# Shaping a minibinder against a Flavobacterium DUF6252 protein

A binding site made mostly of β-strands poses an awkward chemical problem: greasy side chains lie among hydroxyls and charges, and a partner has to cover the former without stranding the latter. That was the task for a 68-residue minibinder aimed at a DUF6252 family protein from Flavobacterium. All structures and outcomes here came from models, and none was checked by experiment.

The target, possibly one domain of the protein: MKKFSVLLFLVLALSSCEEDIRFNNPSMQALKDNVFWRALNTTATVQADGSLLIEGQTRDEVFQLQTAETAIKRYVLGEGNASNVTYKIIATEGQFEYETGTNAASGQIVITEYDTAAKTVSGTFRCSVESASGSLLVGNTVVFREGVFYKIPIK

The starting binder: SDDDEDFEKVRKFFKIWMKKFEKYGVENVSMPYDFDDGEIYLINLKTGEKKKIENEEDMEEFFKKVAQ

Predicted starting complex, target first:
Amino acid sequence: MKKFSVLLFLVLALSSCEEDIRFNNPSMQALKDNVFWRALNTTATVQADGSLLIEGQTRDEVFQLQTAETAIKRYVLGEGNASNVTYKIIATEGQFEYETGTNAASGQIVITEYDTAAKTVSGTFRCSVESASGSLLVGNTVVFREGVFYKIPIK
Amino acid sequence: SDDDEDFEKVRKFFKIWMKKFEKYGVENVSMPYDFDDGEIYLINLKTGEKKKIENEEDMEEFFKKVAQ
């Protein structure tokens, strides 16, 4: 029975386009408003200005961490807008967008590992993101805490 | 205290956490960094259980408990 479950899982992974990477692979996870949250598709990109964009997606969500550079250090959010977080929910009824404000209490992103040989980045985050538009959402904030990103591929 | 010394401690433990995370396959264990108190914690994101970590053995015990 358990052996069939493992085999079925492997077959389902081959047949599913929604979950490309499993089994101790890239991970981005947190408590989103105190509920377990985990992104399934993650990538990182070094942008033309030297900043780093770390993106995680679920079926309906796009979550983006941006650090001002790639250096291993703490990046405070909201300060100078060079480091920020954006969060978008994409649904058939509409889309809802949130971002860190200019308030220094918006949180942090910490790069703890940057592996140039493996081309991966890892670290921690916490943030408070606020509605980017009040027209679709009634003034709400989303809080991500206890966040980590693990071996996110850079490209 | 010097933020560099505290950060190097965090990096050291984060490397250990990465190895345990991969070894045990427990995808709900995070090691958040809270620079306000300089301490290292593990948290089970599904239950909310949180434990202060002082050494590698503390991490190992936490992962084993969650993996049970």

The binder met the target with its first helix, the loop after it, and residues in and between its strands. Each candidate was built on the best design so far, the incumbent, and compared with it. Changed positions always belong to the binder.

1. The first candidate changed K to R at position 15 and M to I at position 18, both in the helix. K15 had rested against the target's E113, and M18 against its E113, S122, Y150 and K151. The pair was predicted to bind much more loosely and was dropped. No reliable bound arrangement emerged. Branched isoleucine may have lacked methionine's reach, but the arginine could also have been responsible.

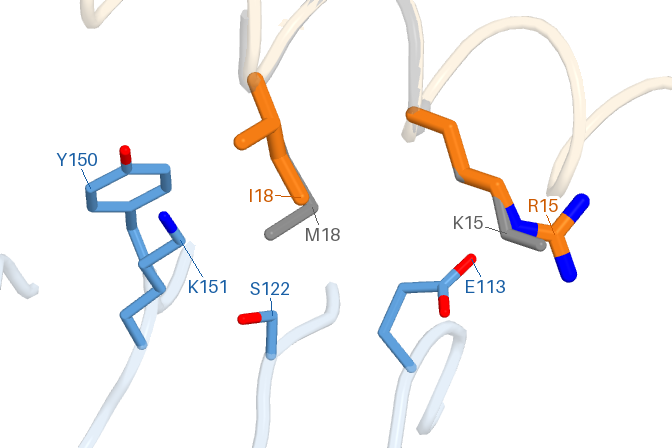
K15R and M18I overlaid on the earlier design's pose near the target's E113, S122, Y150 and K151, with old side chains gray, new ones orange and target residues blue. These views use one predicted model apiece and draw its polar contacts as dashes; some don't hold up in repeat predictions, and the text doesn't count them.

2. Next came F to Y at position 14, whose ring had lain across the target's T112, S122, G123 and T124. Binding-wise, the modelled variant was severely impaired, and F14 stayed. The complex could not be placed with confidence. A ring lying over a glycine sits close to the backbone, so there may have been neither room nor a partner for the added hydroxyl.

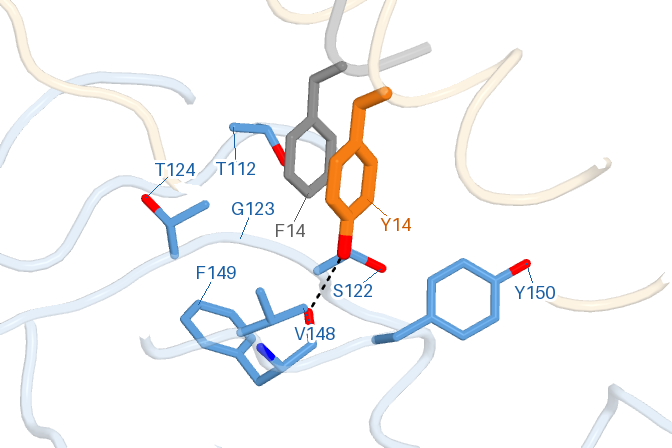
F14Y beside the target's T112, S122, G123 and T124.

3. This candidate changed W to Y at position 17 and F to R at position 21. In the helix, W17 had leaned on the target's V148 and Y150, and F21 on its S27 and Y150. The predicted effect was favorable, making this the incumbent. Y17 only grazed V148 and Y150, while R21 kept the Y150 contact and hydrogen-bonded to S27. Arginine's greasy stem and polar tip plausibly suited this mixed patch, though neither change was tried alone.

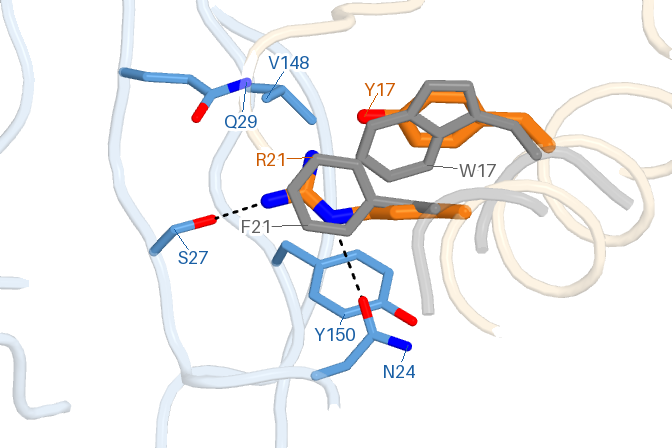
W17Y and F21R with the target's S27, Q29, V148 and Y150.

4. In the loop, E to P at position 27 replaced a residue that had touched the target's F23, formed a salt bridge with its R38 and made a backbone hydrogen bond to its Q29. The variant was predicted to bind more tightly and was carried forward. Proline kept the F23 and Q29 contacts but gave up R38, and the binder's N28 regained the target's F36. A stiffer loop may have outweighed the lost salt bridge.

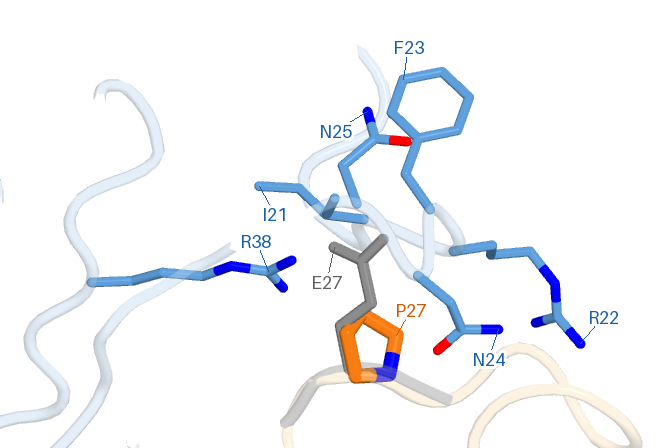
E27P near the target's R22, F23, N24 and R38.

5. The changes here were V to F at position 10, in the helix, and V to I at position 29, in the loop. V10 had made no lasting contact, and V29 had hydrogen-bonded through its backbone to the target's Q29. Predicted binding improved, and both were kept. F10 reached the target's T112 and T124, while I29 retained the backbone bond. Covering the threonine methyl groups was the likelier source of the gain, though the pairing left that unproven.

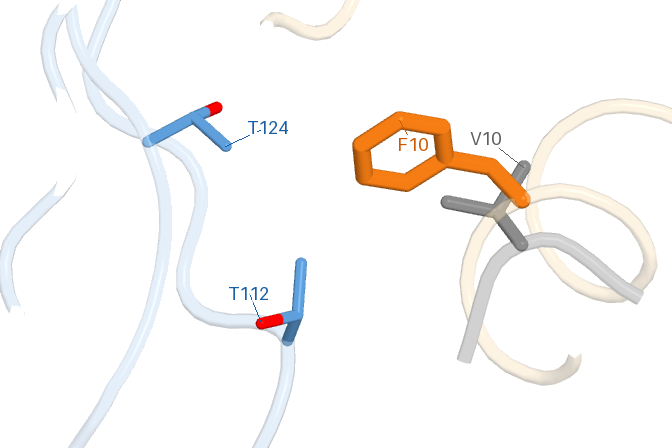
V10F with the target's T112 and T124.

6. This candidate combined R to S at position 11 with F to M at position 14. Helix residue R11 had touched the target's I72 and T112, hydrogen-bonded to the T112 backbone and formed a salt bridge with E113; F14 had covered T112, G123 and T124. The computed effect was strongly unfavorable, so the incumbent stood. S11 held no stable contact, and M14 only brushed the threonines. Losing either the long cation or the flat ring could have been costly.

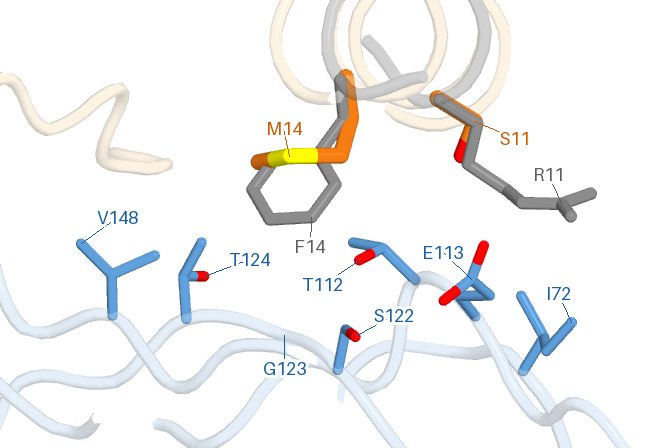
R11S and F14M near the target's I72, T112, E113, G123 and T124.

7. Next were M to Y at position 18 and K to R at position 46. M18 had spanned the target's E113, S122, Y150 and K151, and K46, in the loop between the binder's strands, had rested on the target's F36. The model predicted looser binding, and the pair was set aside. Y18 gained a hydrogen bond to S122 but lost K151, while R46 stayed on F36. A rigid ring may have fitted less well than flexible methionine, though position 46 could have contributed.

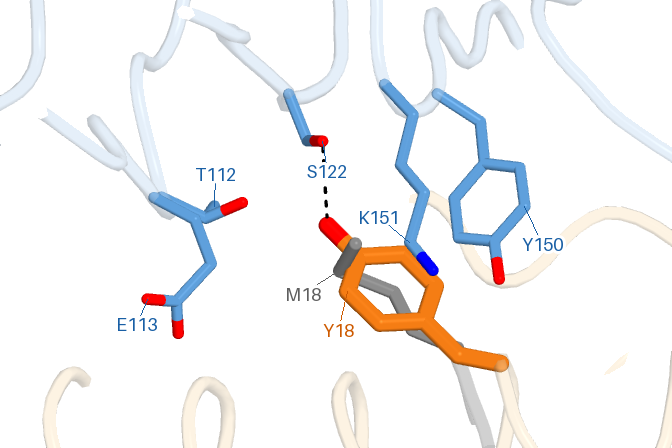
M18Y with the target's E113, S122, Y150 and K151.

8. The change Y to M at position 41 affected a residue in the binder's first strand that had no persistent target contact. Modelled binding was essentially unchanged, and Y41 remained. Methionine made no lasting contact either, which suggested that this position contributed little to the interface.

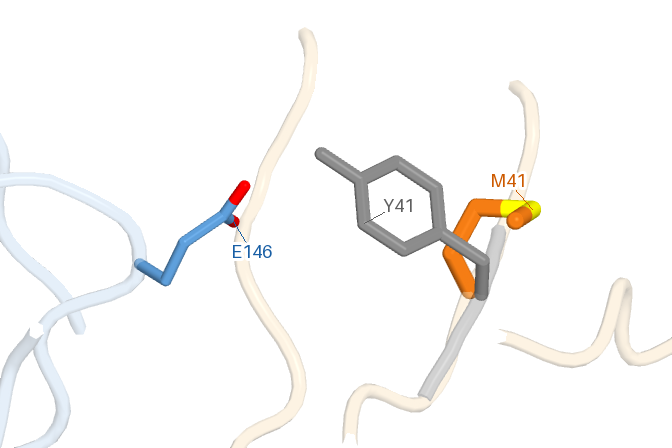
Y41M and the target's E146.

9. Back in the helix, K to I at position 15 replaced the lysine lying against the target's E113. The predicted effect was sharply unfavorable, and K15 was retained. Isoleucine lost touch with the target, and the binder's N28 and S30 lost their contacts with the target's F36 and Q29. A long, positive side chain probably suited the neighboring glutamate, although candidate 1 gave no assurance that arginine would do.

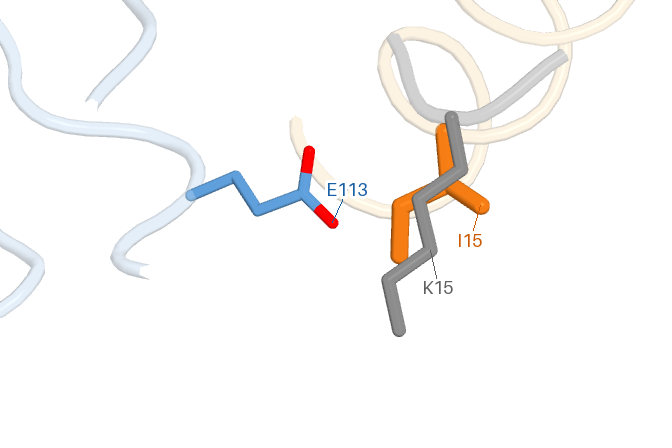
K15I and the target's E113.

10. This candidate changed Y to F at position 17 and I to L at position 43. Y17 had sat against the target's V148, and I43, in the first strand, against its E146. It was expected to bind more loosely and was not kept. F17 scarcely reached V148, L43 still met E146, and the binder's M18 and R21 each lost some contact. The helix may have shifted, but the cause could not be assigned to either change.

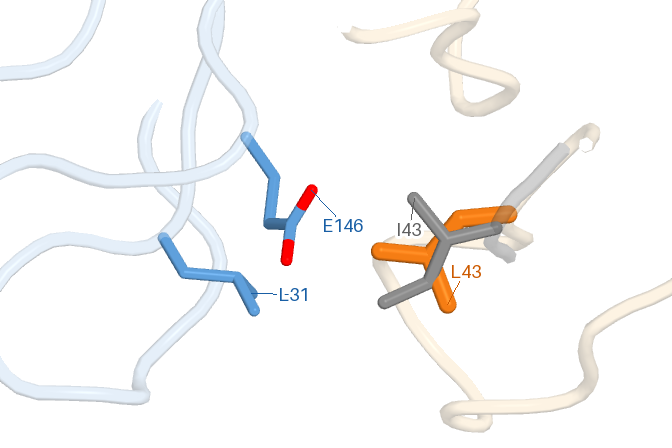
I43L with the target's L31 and E146.

11. Then came R to E at position 21 and I to Y at position 29. R21 had hydrogen-bonded to the target's S27 and Q29 and leaned on its Y150, while the I29 backbone had bonded to Q29. Binding was heavily impaired in the prediction, and both changes were discarded. The model found no dependable pose. A shorter, acidic side chain may have failed to replace arginine's hydrogen bonds, or tyrosine may have crowded the loop.

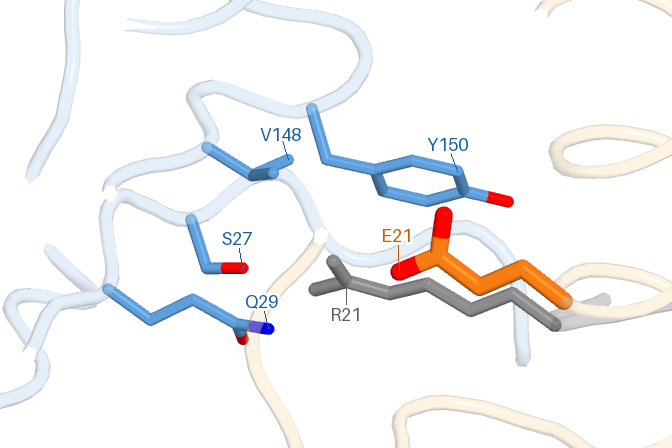
R21E overlaid on the earlier design's pose near the target's S27, Q29, V148 and Y150.

12. This candidate paired F to A at position 14 with Y to I at position 33. F14 had covered the target's T112, G123 and T124, and loop residue Y33 had touched its V110 and T124, with a backbone hydrogen bond to Q108. The computed effect was very unfavorable, leaving the incumbent in place. No convincing complex formed, perhaps because removing both rings left too little to cover this part of the sheet.

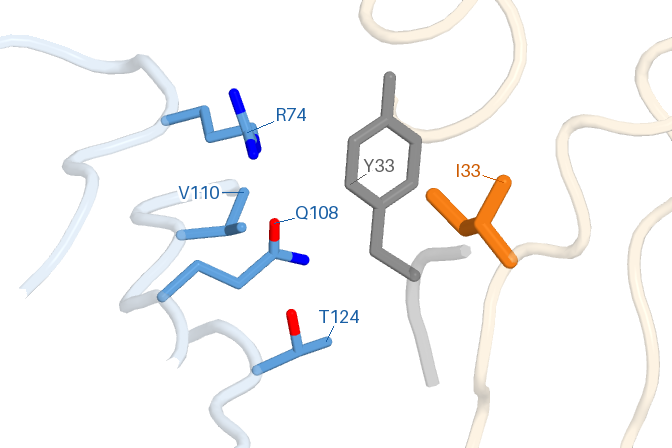
Y33I overlaid on the earlier design's pose near the target's R74, Q108, V110 and T124.

13. The next changes were F to I at position 10 and Y to F at position 33. F10 had lain on the target's T112 and T124, and Y33 on its V110 and T124. The variant was predicted to bind far more loosely and was dropped. Its placement was too uncertain to read contacts from. Since valine had served at position 10 earlier, the missing tyrosine hydroxyl was a reasonable suspect, but only that.

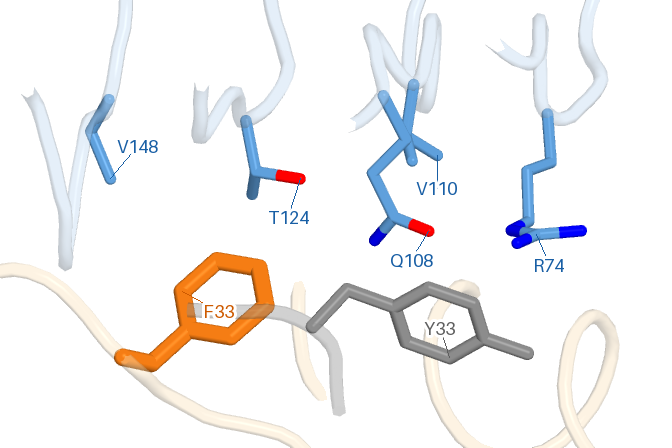
Y33F overlaid on the earlier design's pose near the target's R74, Q108, V110 and T124.

14. This candidate changed K to M at position 20 and P to E at position 27. K20, in the helix, had no regular target contact, and the P27 backbone had bonded to the target's Q29. Predicted binding improved, and this became the incumbent. M20 also made no lasting contact, while E27 touched the target's S27 and restored the R38 salt bridge. Several hydrogen bonds to Q29 disappeared as the binder's S30 and L45 settled against the target's E146. Proline had beaten glutamate in candidate 4, so either the preference depended on context or M20 helped indirectly; the contacts did not settle it.

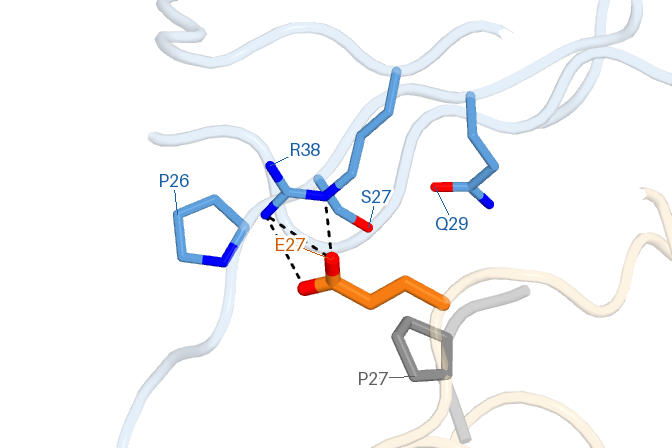
P27E with the target's P26, S27, Q29 and R38.

15. The change K to H at position 46 replaced the loop lysine resting on the target's F36. The computed effect was about nil, so K46 stayed. Histidine met F36 too, although the binder's N28 lost its contact there. That ring seemed to accept more than one kind of neighbor.

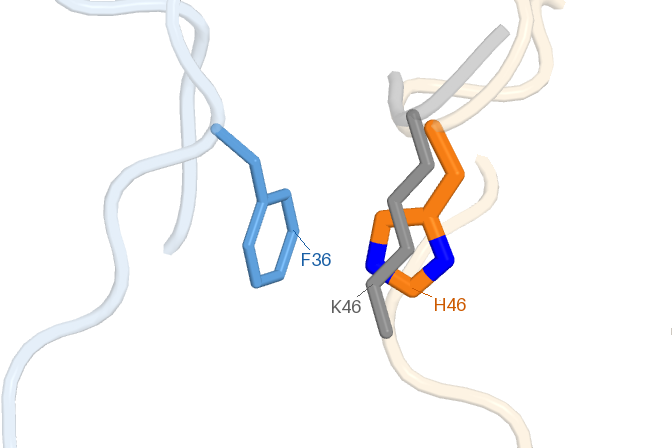
K46H and the target's F36.

16. This candidate changed F to W at position 7 and F to N at position 10. In the helix, F7 had nestled against the target's I72, K73 and V110, and F10 against its T112 and T124. Much looser binding was predicted, and neither change was kept. W7 held the same partners, whereas N10 barely reached T112. Losing nonpolar cover over the threonines was a plausible cause, though tryptophan's bulk could not be excluded.

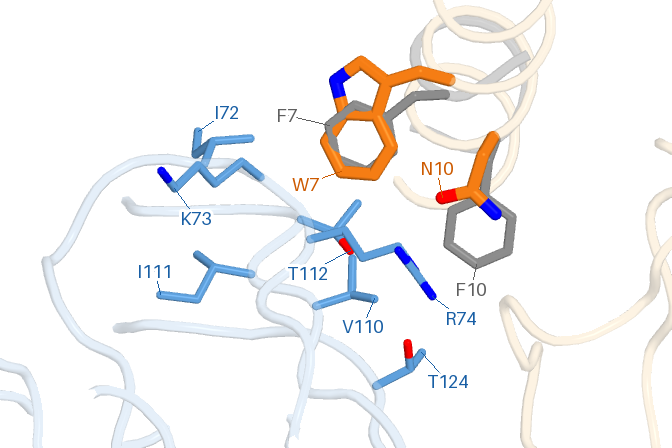
F7W and F10N near the target's I72, K73, V110, T112 and T124.

The best design overall was candidate 14, predicted to bind far better than the start, with a confidently modelled interface. It carried V to F at position 10, W to Y at 17, K to M at 20, F to R at 21 and V to I at 29, while position 27 had returned to glutamate.

Its sequence: SDDDEDFEKFRKFFKIYMKMREKYGVENISMPYDFDDGEIYLINLKTGEKKKIENEEDMEEFFKKVAQ

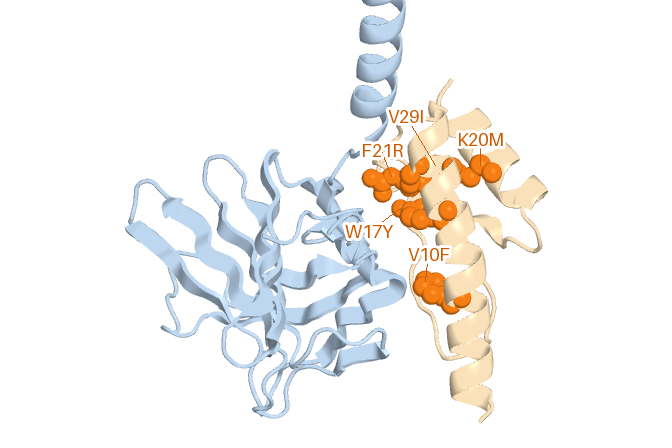
The final complex, with the target pale blue, the binder pale orange and side chains that differ from the start as orange spheres.

For this target, the predictions favored aromatic rings over the strands: the binder's F7 by the target's I72 and V110, F10 over T112 and T124, F14 over T112 and G123, and Y33 by R74 and V110. Around them, they favored long, positive R11 and K15 facing the target's E113, flexible M18 and polar-tipped R21 against its Y150, and Y17 by its V148. The binder's E22 and E27 paired with the target's K151 and R38, though proline also served at position 27. The binder's L45 lay against the target's L31 and F36 throughout but was never varied, while positions 41 and 46 each tolerated a substitution.

The clearest things to avoid, each modelled alone, were tyrosine at position 14 and isoleucine at position 15. Paired changes also argued, less decisively, against shrinking positions 10, 11 or 14, replacing M18 or Y33, or putting an acid at position 21.